# Designing an antibody Fv against a helix-turn-helix transcriptional regulator from Bacillota

Target (residues unprefixed): MKPRTWLKDYRSHFNYTQNDMAELLGIAVTTYASYEQGHRTPKVSSAKRYAQKMNINWSYFFTDDVRISYHNNKKEVTA

Starting Fv (heavy chain H: and light chain L:, each numbered sequentially): VH: QVQLQESGPGLVAPSQSLSITCTVSGFSLTQYIINWVRQPPGKGLEWLGMINQFGRTSYNSALKSRLSISKDNSKSQVFLKMNSLHTDDTARYYCARLDLFYFVYWGQGTTLTVSS VL: DIVLTQSPASLSASVGETVTITCRASGNIGKILAWYQQKQGKSPQLLVYSASNLADGVPSRFSGSGSGTQYSLKINSLQPEDFGSYYCQHLSSPITTFGGGTKLEIK

The predicted pose of the binder on its target:
Amino acid sequence: MKPRTWLKDYRSHFNYTQNDMAELLGIAVTTYASYEQGHRTPKVSSAKRYAQKMNINWSYFFTDDVRISYHNNKKEVTA
Amino acid sequence: QVQLQESGPGLVAPSQSLSITCTVSGFSLTQYIINWVRQPPGKGLEWLGMINQFGRTSYNSALKSRLSISKDNSKSQVFLKMNSLHTDDTARYYCARLDLFYFVYWGQGTTLTVSS
Amino acid sequence: DIVLTQSPASLSASVGETVTITCRASGNIGKILAWYQQKQGKSPQLLVYSASNLADGVPSRFSGSGSGTQYSLKINSLQPEDFGSYYCQHLSSPITTFGGGTKLEIK
């Protein structure tokens, strides 16, 4: 399984560690690390929840060579 | 409503230290990243640094040796400290909330003048 | 580190004209680019995010475009309230860079 380097790239934008990502996604750090290393793949339902929190396409978890296009799901507050 | 408000000393002598506070409301510092940006009179915007929701920081490399960003989540306050002030540090200082990669919410800014 | 080169540095135009401001990145930034408007004495306001999406409340006479290293902000049919300064911005790993700005002045 290829490492998901796009996950590392994503978290670097915000100076997040793997532990920070795990906290953000509500999962164990060992689980997040296995996703980043490519040893495990989340279920589709989980990938959709993670992707919404990250503003990305959930299919990236199932794609080997990802070039991320970020989605803006609207600002959390509208004036 | 989301609001950010900067407060600082206004006037400081050279070689002294600056401390500016960003007080936020309408959101939690445990959920959002805060950035500091300054603007010298008649000049452009210069990013200074950020503090993420987990307390990790990043700084403008040209200023890193003089900058420190910290926060108190319980007081909804973010702090910018800058040492060894020069007259070139005269500027309006803003805090802004990062939404994804962009700044939707800004404070009104506070002016710092560094003068004898 | 990504450098954003904004041009022109200043621009004079009349109400009703169409203007274009450009922002060139020193490397591919993948449309992670915003445009801000700043009126004299005010905080910057987001106009365009992700290169081409208008922020809420921004008039349709504003448009952003570009990909890779070349990006533009176009303002059709200038209005009196459009005069001021414009900045492009990028966030990468985890530093933020602003362009040098474009001052848009009334002719």
């Amino acid at each position: 399984m290829k490492p998901r380097t796009w996950l590392k790239d994503y978290r670097s934008h915000f100076n997040y560690t793997q532990n920070d990502m795990a906290e953000l996604l509500g999962i164990a750090v060992t689980t997040y690390a296995s996703y980043e290393q490519g040893h495990r793949t989340p279920k589709v339902s989980s990938a959709k929840r993670y992707a919404q929190k990250m503003n990305i396409n959930w299919s990236y978890f199932f794609t080997d060579d990802v070039r991320i296009s970020y989605h803006n799901n609207k600002k959390e507050v509208t004036a | 409503q989301v609001q950010l408000q900067e407060s600082g000393p206004g006037l400081v002598a050279p070689s002294q230290s600056l401390s500016i506070t960003c007080t936020v409301s309408g959101f939690s510092l445990t959920q959002y990243i805060i950035n500091w940006v300054r603007q010298p009179p008649g000049k452009g915007l210069e990013w200074l640094g950020m503090i993420n929701q987990f307390g990790r920081t990043s700084y403008n490399s040209a200023l890193k040796s003089r900058l420190s960003i910290s926060k108190d989540n319980s007081k909804s306050q973010v702090f910018l400290k800058m040492n060894s002030l020069h007259t070139d540090d005269t500027a309006r200082y803003y805090c802004a909330r990062l939404d994804l990669f962009y700044f939707v919410y800004w404070g009104q800014g506070t002016t710092l003048t560094v003068s004898s | 580190d990504i450098v954003l080169t904004q041009s022109p540095a200043s621009l004079s135009a009349s109400v009703g004209e169409t203007v274009t401001i450009t922002c060139r990145a020193s490397g591919n930034i993948g449309k992670i680019l915003a445009w801000y408007q700043q009126k004299q004495g005010k905080s910057p306001q987001l106009l365009v995010y992700s290169a081409s999406n208008l922020a809420d409340g921004v008039p349709s006479r504003f448009s952003g475009s570009g990909s890779g290293t070349q990006y533009s902000l176009k303002i059709n049919s200038l209005q009196p309230e459009d005069f001021g300064s414009y900045y492009c911005q990028h966030l990468s790993s985890p530093i933020t860079t602003f362009g040098g700005g474009t001052k848009l002045e009334i002719k």

All structures and binding outcomes here are computed predictions, not measurements.

## Mutant 1

What follows from changing I to F at position H:33, D to Q at H:99 and Y to H at L:49? The mutant is a far poorer predicted binder. In the starting design, H:I33 in CDR-H1 rests against F14 and Y16, H:D99 grazes E76, and framework residue L:Y49 meets N72. The mutant has no reliable modelled placement, so contacts cannot identify the cause.

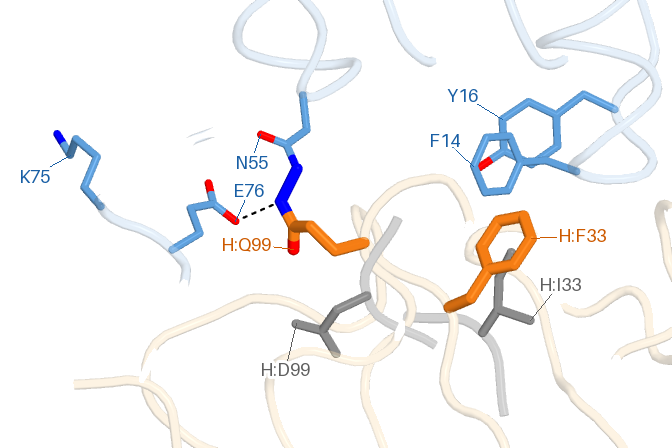
I to F at H:33 and D to Q at H:99 near F14, Y16 and E76, with old side chains gray, new ones orange and target residues blue. Only one of the repeated predictions is pictured each time, with dashes for its possible hydrogen bonds; the text follows the consensus of the predictions, so the two can differ.

## Mutant 2

How about I to L at position H:33 with D to S at H:99? Predicted binding stays about level. Leucine keeps F14 but loses Y16, while H:R97 and H:V104 pick up the target's tail at A79 and V77. The gains may offset the loss, and the starting sequence remains the working design.

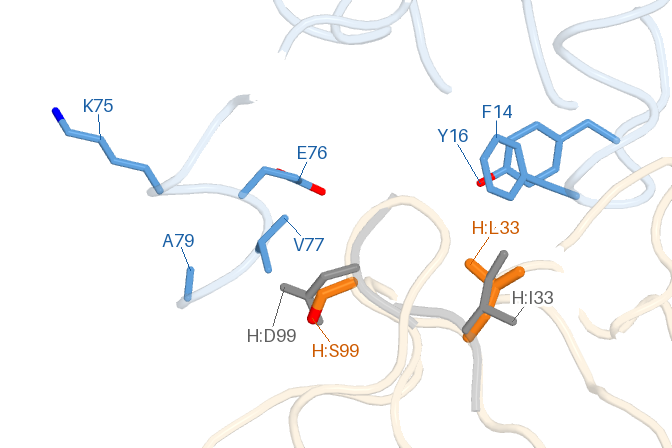
I to L at H:33 and D to S at H:99, near F14, Y16 and E76.

## Mutant 3

What happens with Y to Q at position H:32 and P to G at L:94? The pair is expected to help. H:32 has no lasting target contact either way. In CDR-L3, proline lay against N15; with glycine the pose shifts and the backbone hydrogen-bonds to those of S12 and H13. Removing proline frees a backbone NH and loosens the loop, a plausible though unisolated cause. Both changes enter the working design.

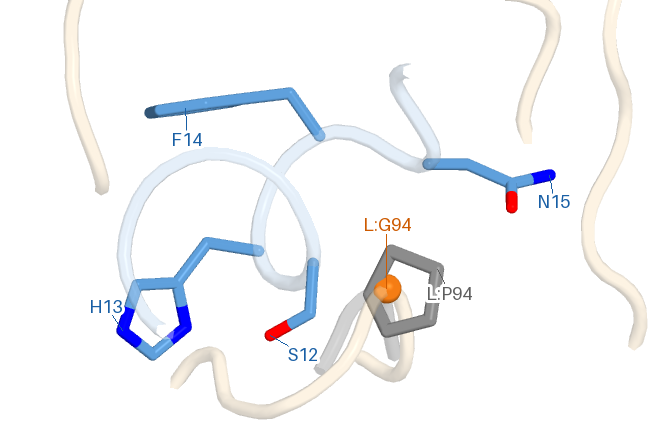
P to G at L:94, beside S12, H13 and N15.

## Mutant 4

In CDR-H3, what comes of L to F at position H:100 and F to S at H:101? This is a better predicted binder, and both changes are kept. Where leucine made only glancing contact, H:F100 lies against N55, Y70, H71 and N72, and its backbone hydrogen-bonds to H13. H:101 trades packing with H13, F14 and Y70 for a hydrogen bond to H13. As the pose shifts, H:M50 moves from F14 to N15. A small neighbor may give the new ring room to settle.

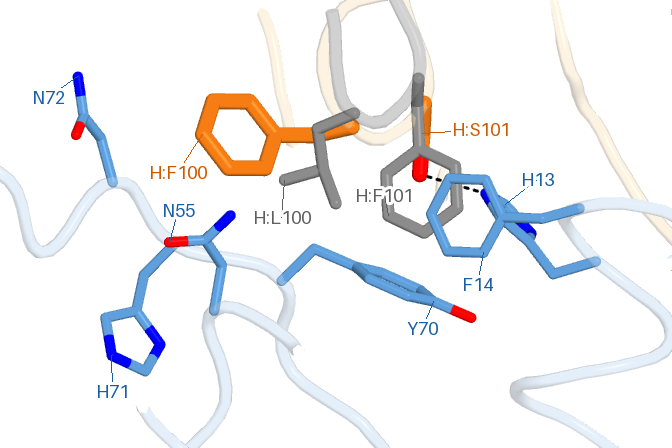
L to F at H:100 and F to S at H:101, among H13, N55, Y70 and H71.

## Mutant 5

Where do M to D at position H:50 and F to Y at H:100 lead? They are expected to hurt badly. Aspartate loses methionine's contact with N15, tyrosine retains only N55, and H:N52 loses its hydrogen bonds to the F14 and N15 backbone. A short, charged side chain may be a poor substitute for methionine's flexible packing.

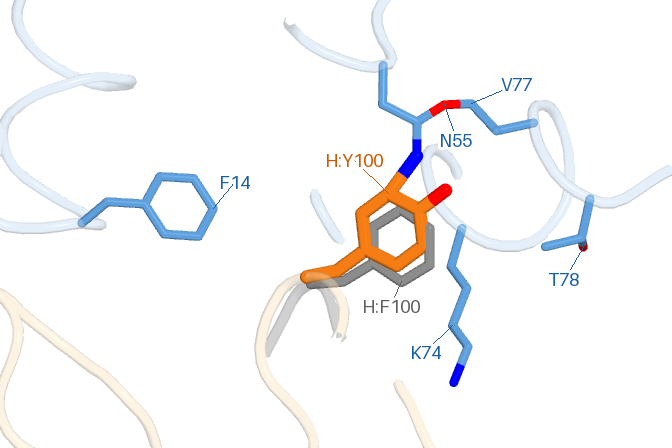
F to Y at H:100 near F14 and N55, with the old binder laid onto the new pose.

## Mutant 6

What about M to Y at position H:50 and S to N at H:58, both in CDR-H2? The result is a much poorer predicted binder. Tyrosine still meets N15, but H:58 loses its faint contact there. The backbone bonds from H:F100 to H13 and from L:G94 to S12 and H13 disappear, perhaps because the rigid ring pushes this segment away.

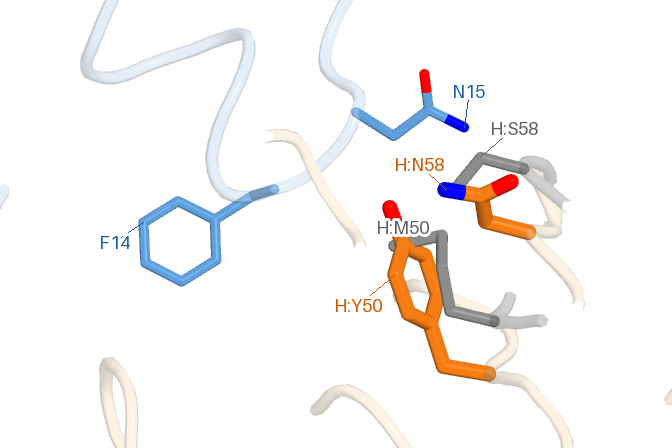
M to Y at H:50 and S to N at H:58, beside F14 and N15.

## Mutant 7

How does the design take L to I at position H:98, L to N at L:91 and S to E at L:93? These are expected to hurt greatly. L:N91 adds a hydrogen bond to H13 and L:E93 leans on S12, but H:98 lets go of F14, and H:F100 loses H71 and N72. The new contacts apparently cannot replace the lost packing.

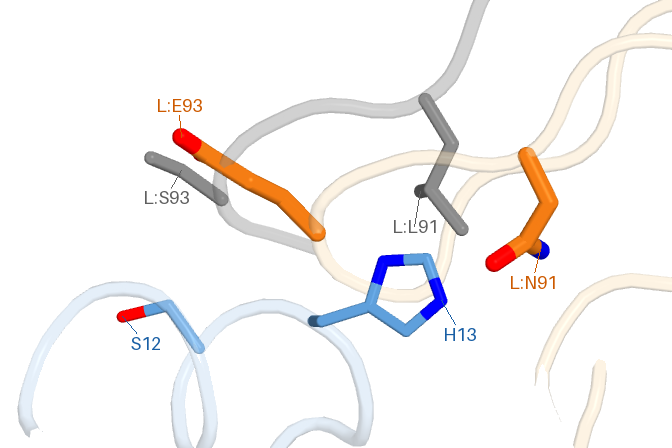
L to N at L:91 and S to E at L:93, beside S12 and H13.

## Mutant 8

What do L to W at position H:98 and I to V at L:32 do? They give a far poorer predicted binder. Each keeps its partner, F14 and Y70 respectively, yet H:M50 leaves N15, and H:F100 loses H71 and its bond to H13. Tryptophan's bulk may displace its neighbors.

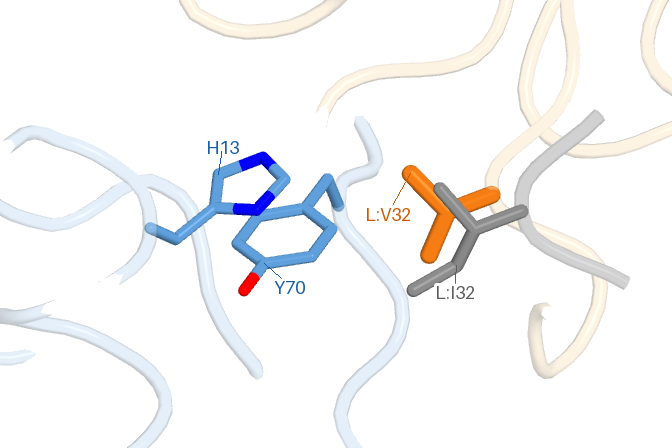
I to V at L:32, near H13 and Y70.

## Mutant 9

What is the effect of Q to D at position H:53 with L to T at L:91? Together they are expected to hurt considerably. H:53 still hydrogen-bonds to Y16 and L:91 still touches H13. H:L98 loses F14 while H:F100 gains K74 and K75, but the contacts hardly explain so large a decline.

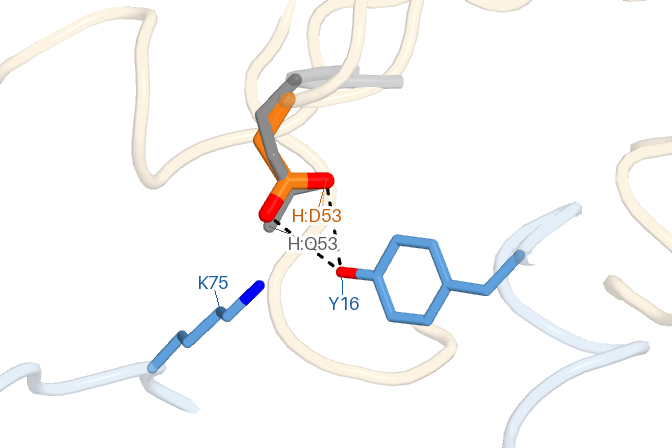
Q to D at H:53, with Y16 and K75.

## Mutant 10

How do R to H at position H:56 and S to D at H:101 fare? The mutant is a much poorer predicted binder. Arginine's salt bridge to D20 becomes a hydrogen bond, as suits a mostly neutral histidine. The pose shifts, H:D101 lies against Y70, and both H:100 and H:101 lose their bonds to H13. Either change could be responsible.

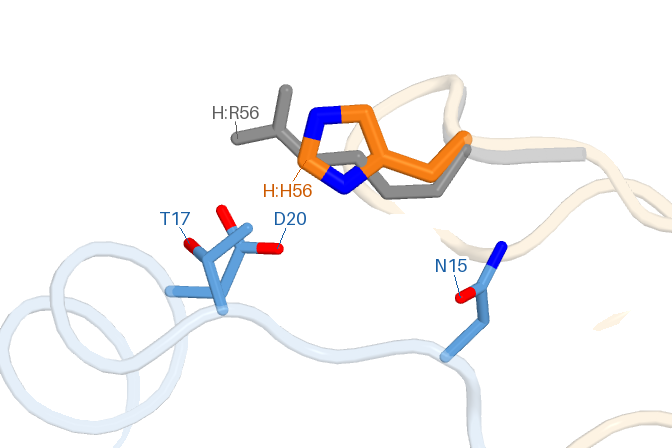
R to H at H:56, near T17 and D20.

## Mutant 11

What results from G to Y at position L:30, S to N at L:93 and G to A at L:94? The three are expected to help, and they join the working design. In CDR-L1, tyrosine packs against R67, which glycine only brushed; aromatic rings pair well with arginine. L:A94 keeps the backbone bonds and adds contact with N15, while L:93 stays peripheral. H:S101 switches from H13 to the Y70 backbone, and H:Y102 meets H71. No change can be credited alone.

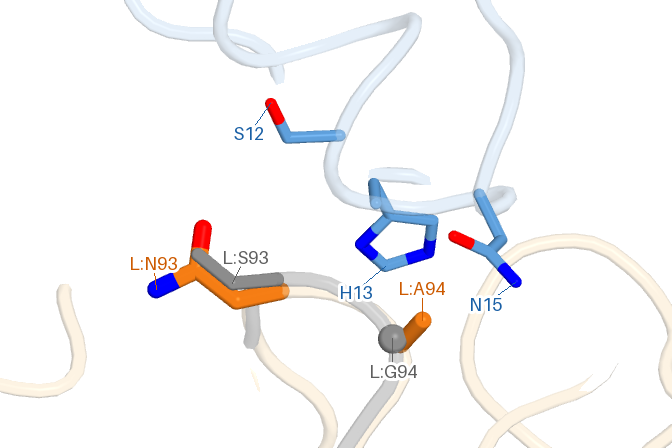
G to A at L:94 and S to N at L:93, beside S12, H13 and N15.

## Mutant 12

And F to Y at position H:100 with I to V at L:32? They make little predicted difference, and neither is adopted. Tyrosine reproduces phenylalanine's contacts, while the shorter valine loosens contact with Y70. Although the background differs, this points to H:D50 and H:W98 as the likelier problems in mutants 5 and 8.

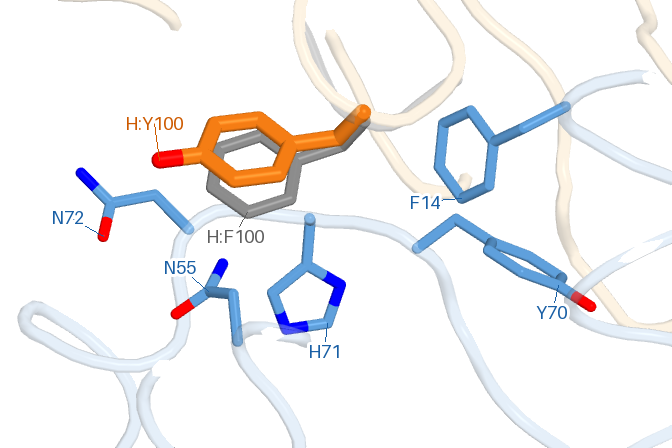
F to Y at H:100, among N55, Y70, H71 and N72.

## Mutant 13

What follows from F to Y at position H:54 and R to A at H:56? The pair is expected to hurt severely. In the working design, H:F54 covers Y16, D20 and E23, and H:R56 lies along T17 and pairs with D20. Alanine cannot form that salt bridge, but the mutant's placement is too uncertain to confirm a cause.

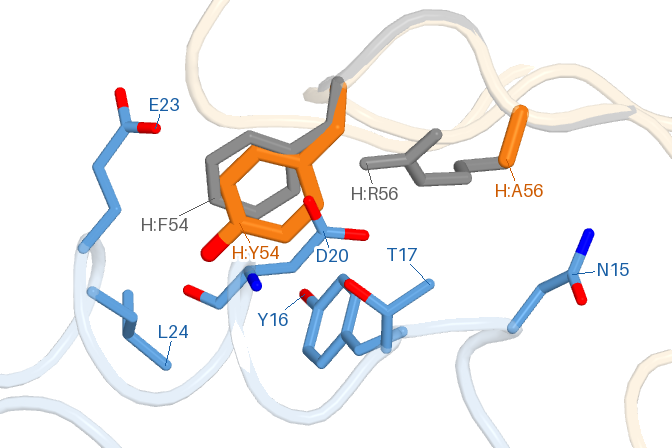
F to Y at H:54 and R to A at H:56 near Y16, T17 and D20, laid onto the earlier pose.

## Mutant 14

In CDR-L2, how about S to G at position L:50 and N to S at L:53? Predicted binding is essentially unchanged, and the working design stands. Glycine gives up serine's hydrogen bond to H71, and L:53 loses its slight contact there. That bond seems dispensable.

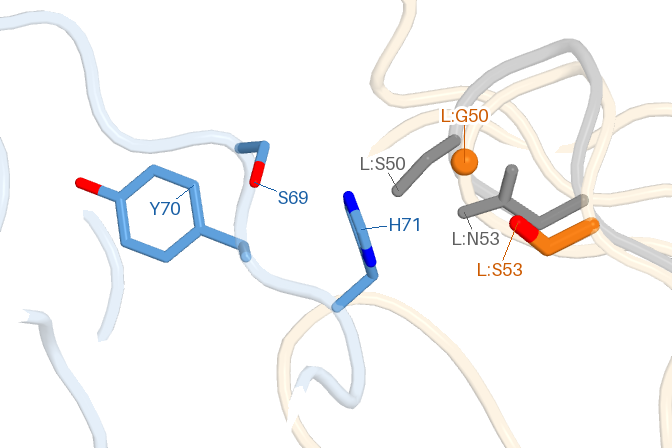
S to G at L:50 and N to S at L:53, near Y70 and H71.

## Mutant 15

What if R to H at position H:56 comes with Y to Q at L:30? This is a poorer predicted binder. Glutamine keeps R67 and adds a hydrogen bond, but the D20 salt bridge again gives way to a hydrogen bond. H:S101 returns from Y70 to H13, and H:Y102 leaves H71. Both mutants with H:H56 decline, suggesting that the positive charge matters.

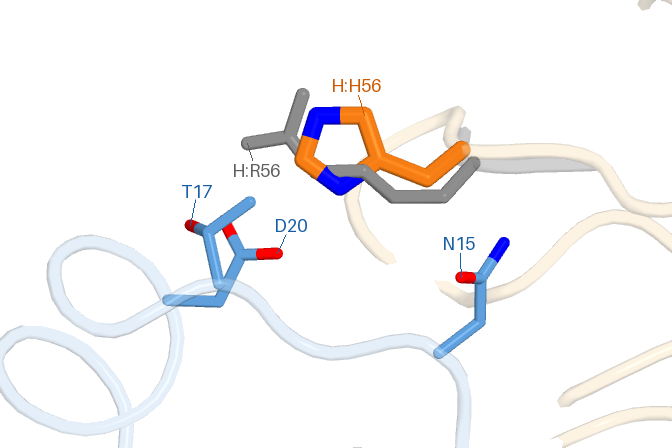
R to H at H:56, beside N15, T17 and D20.

## Mutant 16

What comes of S to T at position H:58 and N to R at L:53? The mutant is about as good a predicted binder, and is not carried forward. Formerly marginal positions now hydrogen-bond to N15 and H71 respectively. Such bonds may merely replace ones made with water.

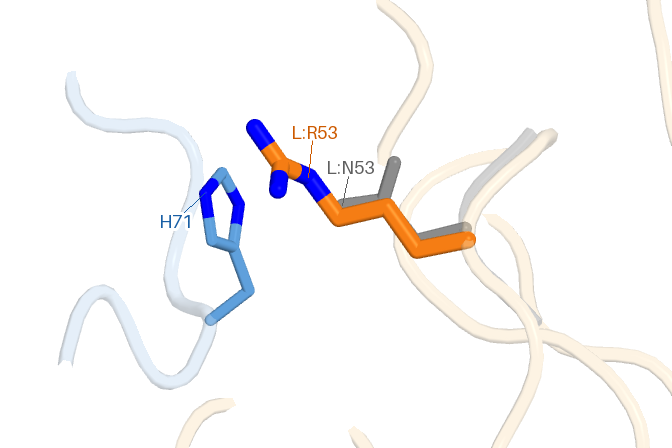
N to R at L:53, beside H71.

## Mutant 17

How does CDR-H2 respond to M to H at position H:50, F to N at H:54 and R to K at H:56? These changes are expected to hurt a great deal. They replace the side chains holding N15, Y16, T17, D20 and E23, and no dependable pose emerges. Lysine retains the charge, so charge alone seems insufficient.

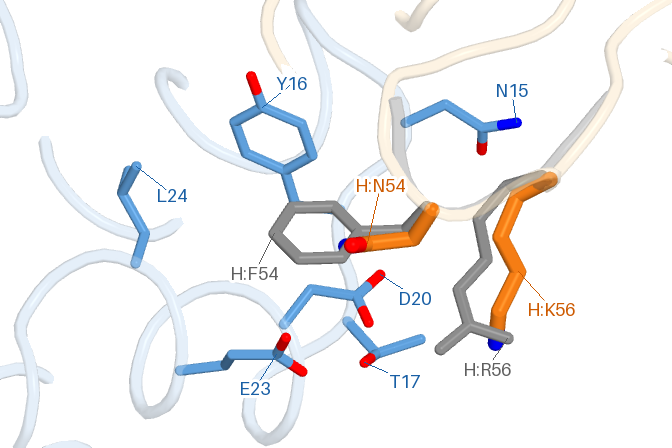
F to N at H:54 and R to K at H:56 near Y16, D20 and E23, laid onto the earlier pose.

## Mutant 18

What happens with S to Q at position H:101, Y to K at L:30 and L to W at L:91? The outcome is a far poorer predicted binder. H:101 loses its bonds to Y70, and L:30 keeps only a backbone bond to R67. L:W91 swaps packing on H13 for a bond to its backbone, while H:F100 loses its own H13 bond and H71. The larger side chains may crowd this region.

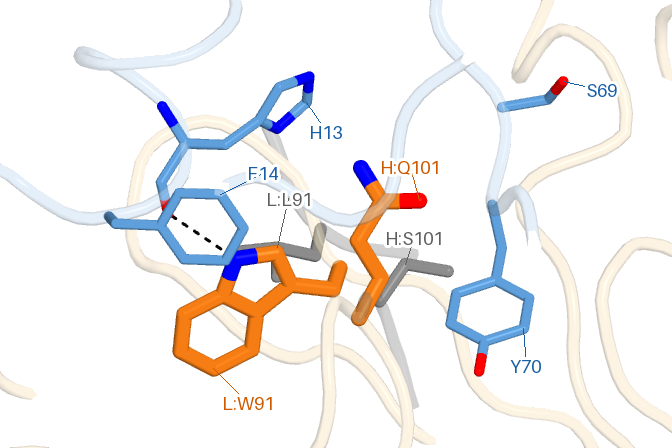
S to Q at H:101 and L to W at L:91, near H13 and Y70.

## What the target wants

The best design is mutant 11, a far better predicted binder than the start, carrying H:Q32, H:F100, H:S101, L:Y30, L:N93 and L:A94.

Its sequence: VH: QVQLQESGPGLVAPSQSLSITCTVSGFSLTQQIINWVRQPPGKGLEWLGMINQFGRTSYNSALKSRLSISKDNSKSQVFLKMNSLHTDDTARYYCARLDFSYFVYWGQGTTLTVSS VL: DIVLTQSPASLSASVGETVTITCRASGNIYKILAWYQQKQGKSPQLLVYSASNLADGVPSRFSGSGSGTQYSLKINSLQPEDFGSYYCQHLSNAITTFGGGTKLEIK

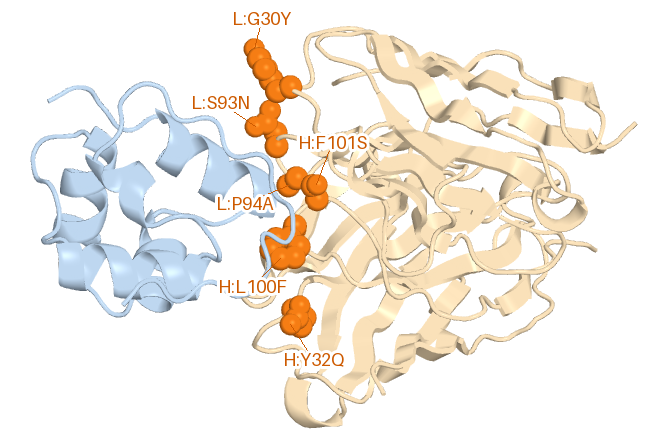
The final complex, with the target pale blue, the binder pale orange and side chains that differ from the start as orange spheres.

Along S12 to Y16, the predictions favor hydrogen bonds to the target's backbone, from H:N52 and from a small, non-proline residue at L:94. They favor medium-sized hydrophobic side chains at H:33 and H:98 against F14, H:50 against N15 and L:91 against H13. Nearby, H:Q53 and H:F54 hold Y16, and arginine at H:56 pairs with D20.

Along R67 to N72, they favor an aromatic ring at H:100, a small serine at H:101 bonding to Y70, and tyrosines at H:102 and L:30 against H71 and R67.

Mostly on the evidence of combined changes, they disfavor removing the H:56 arginine, replacing H:M50, or adding bulk at H:98, H:101 or L:91. Extra hydrogen bonds from H:58 and L:53 bring no clear predicted gain.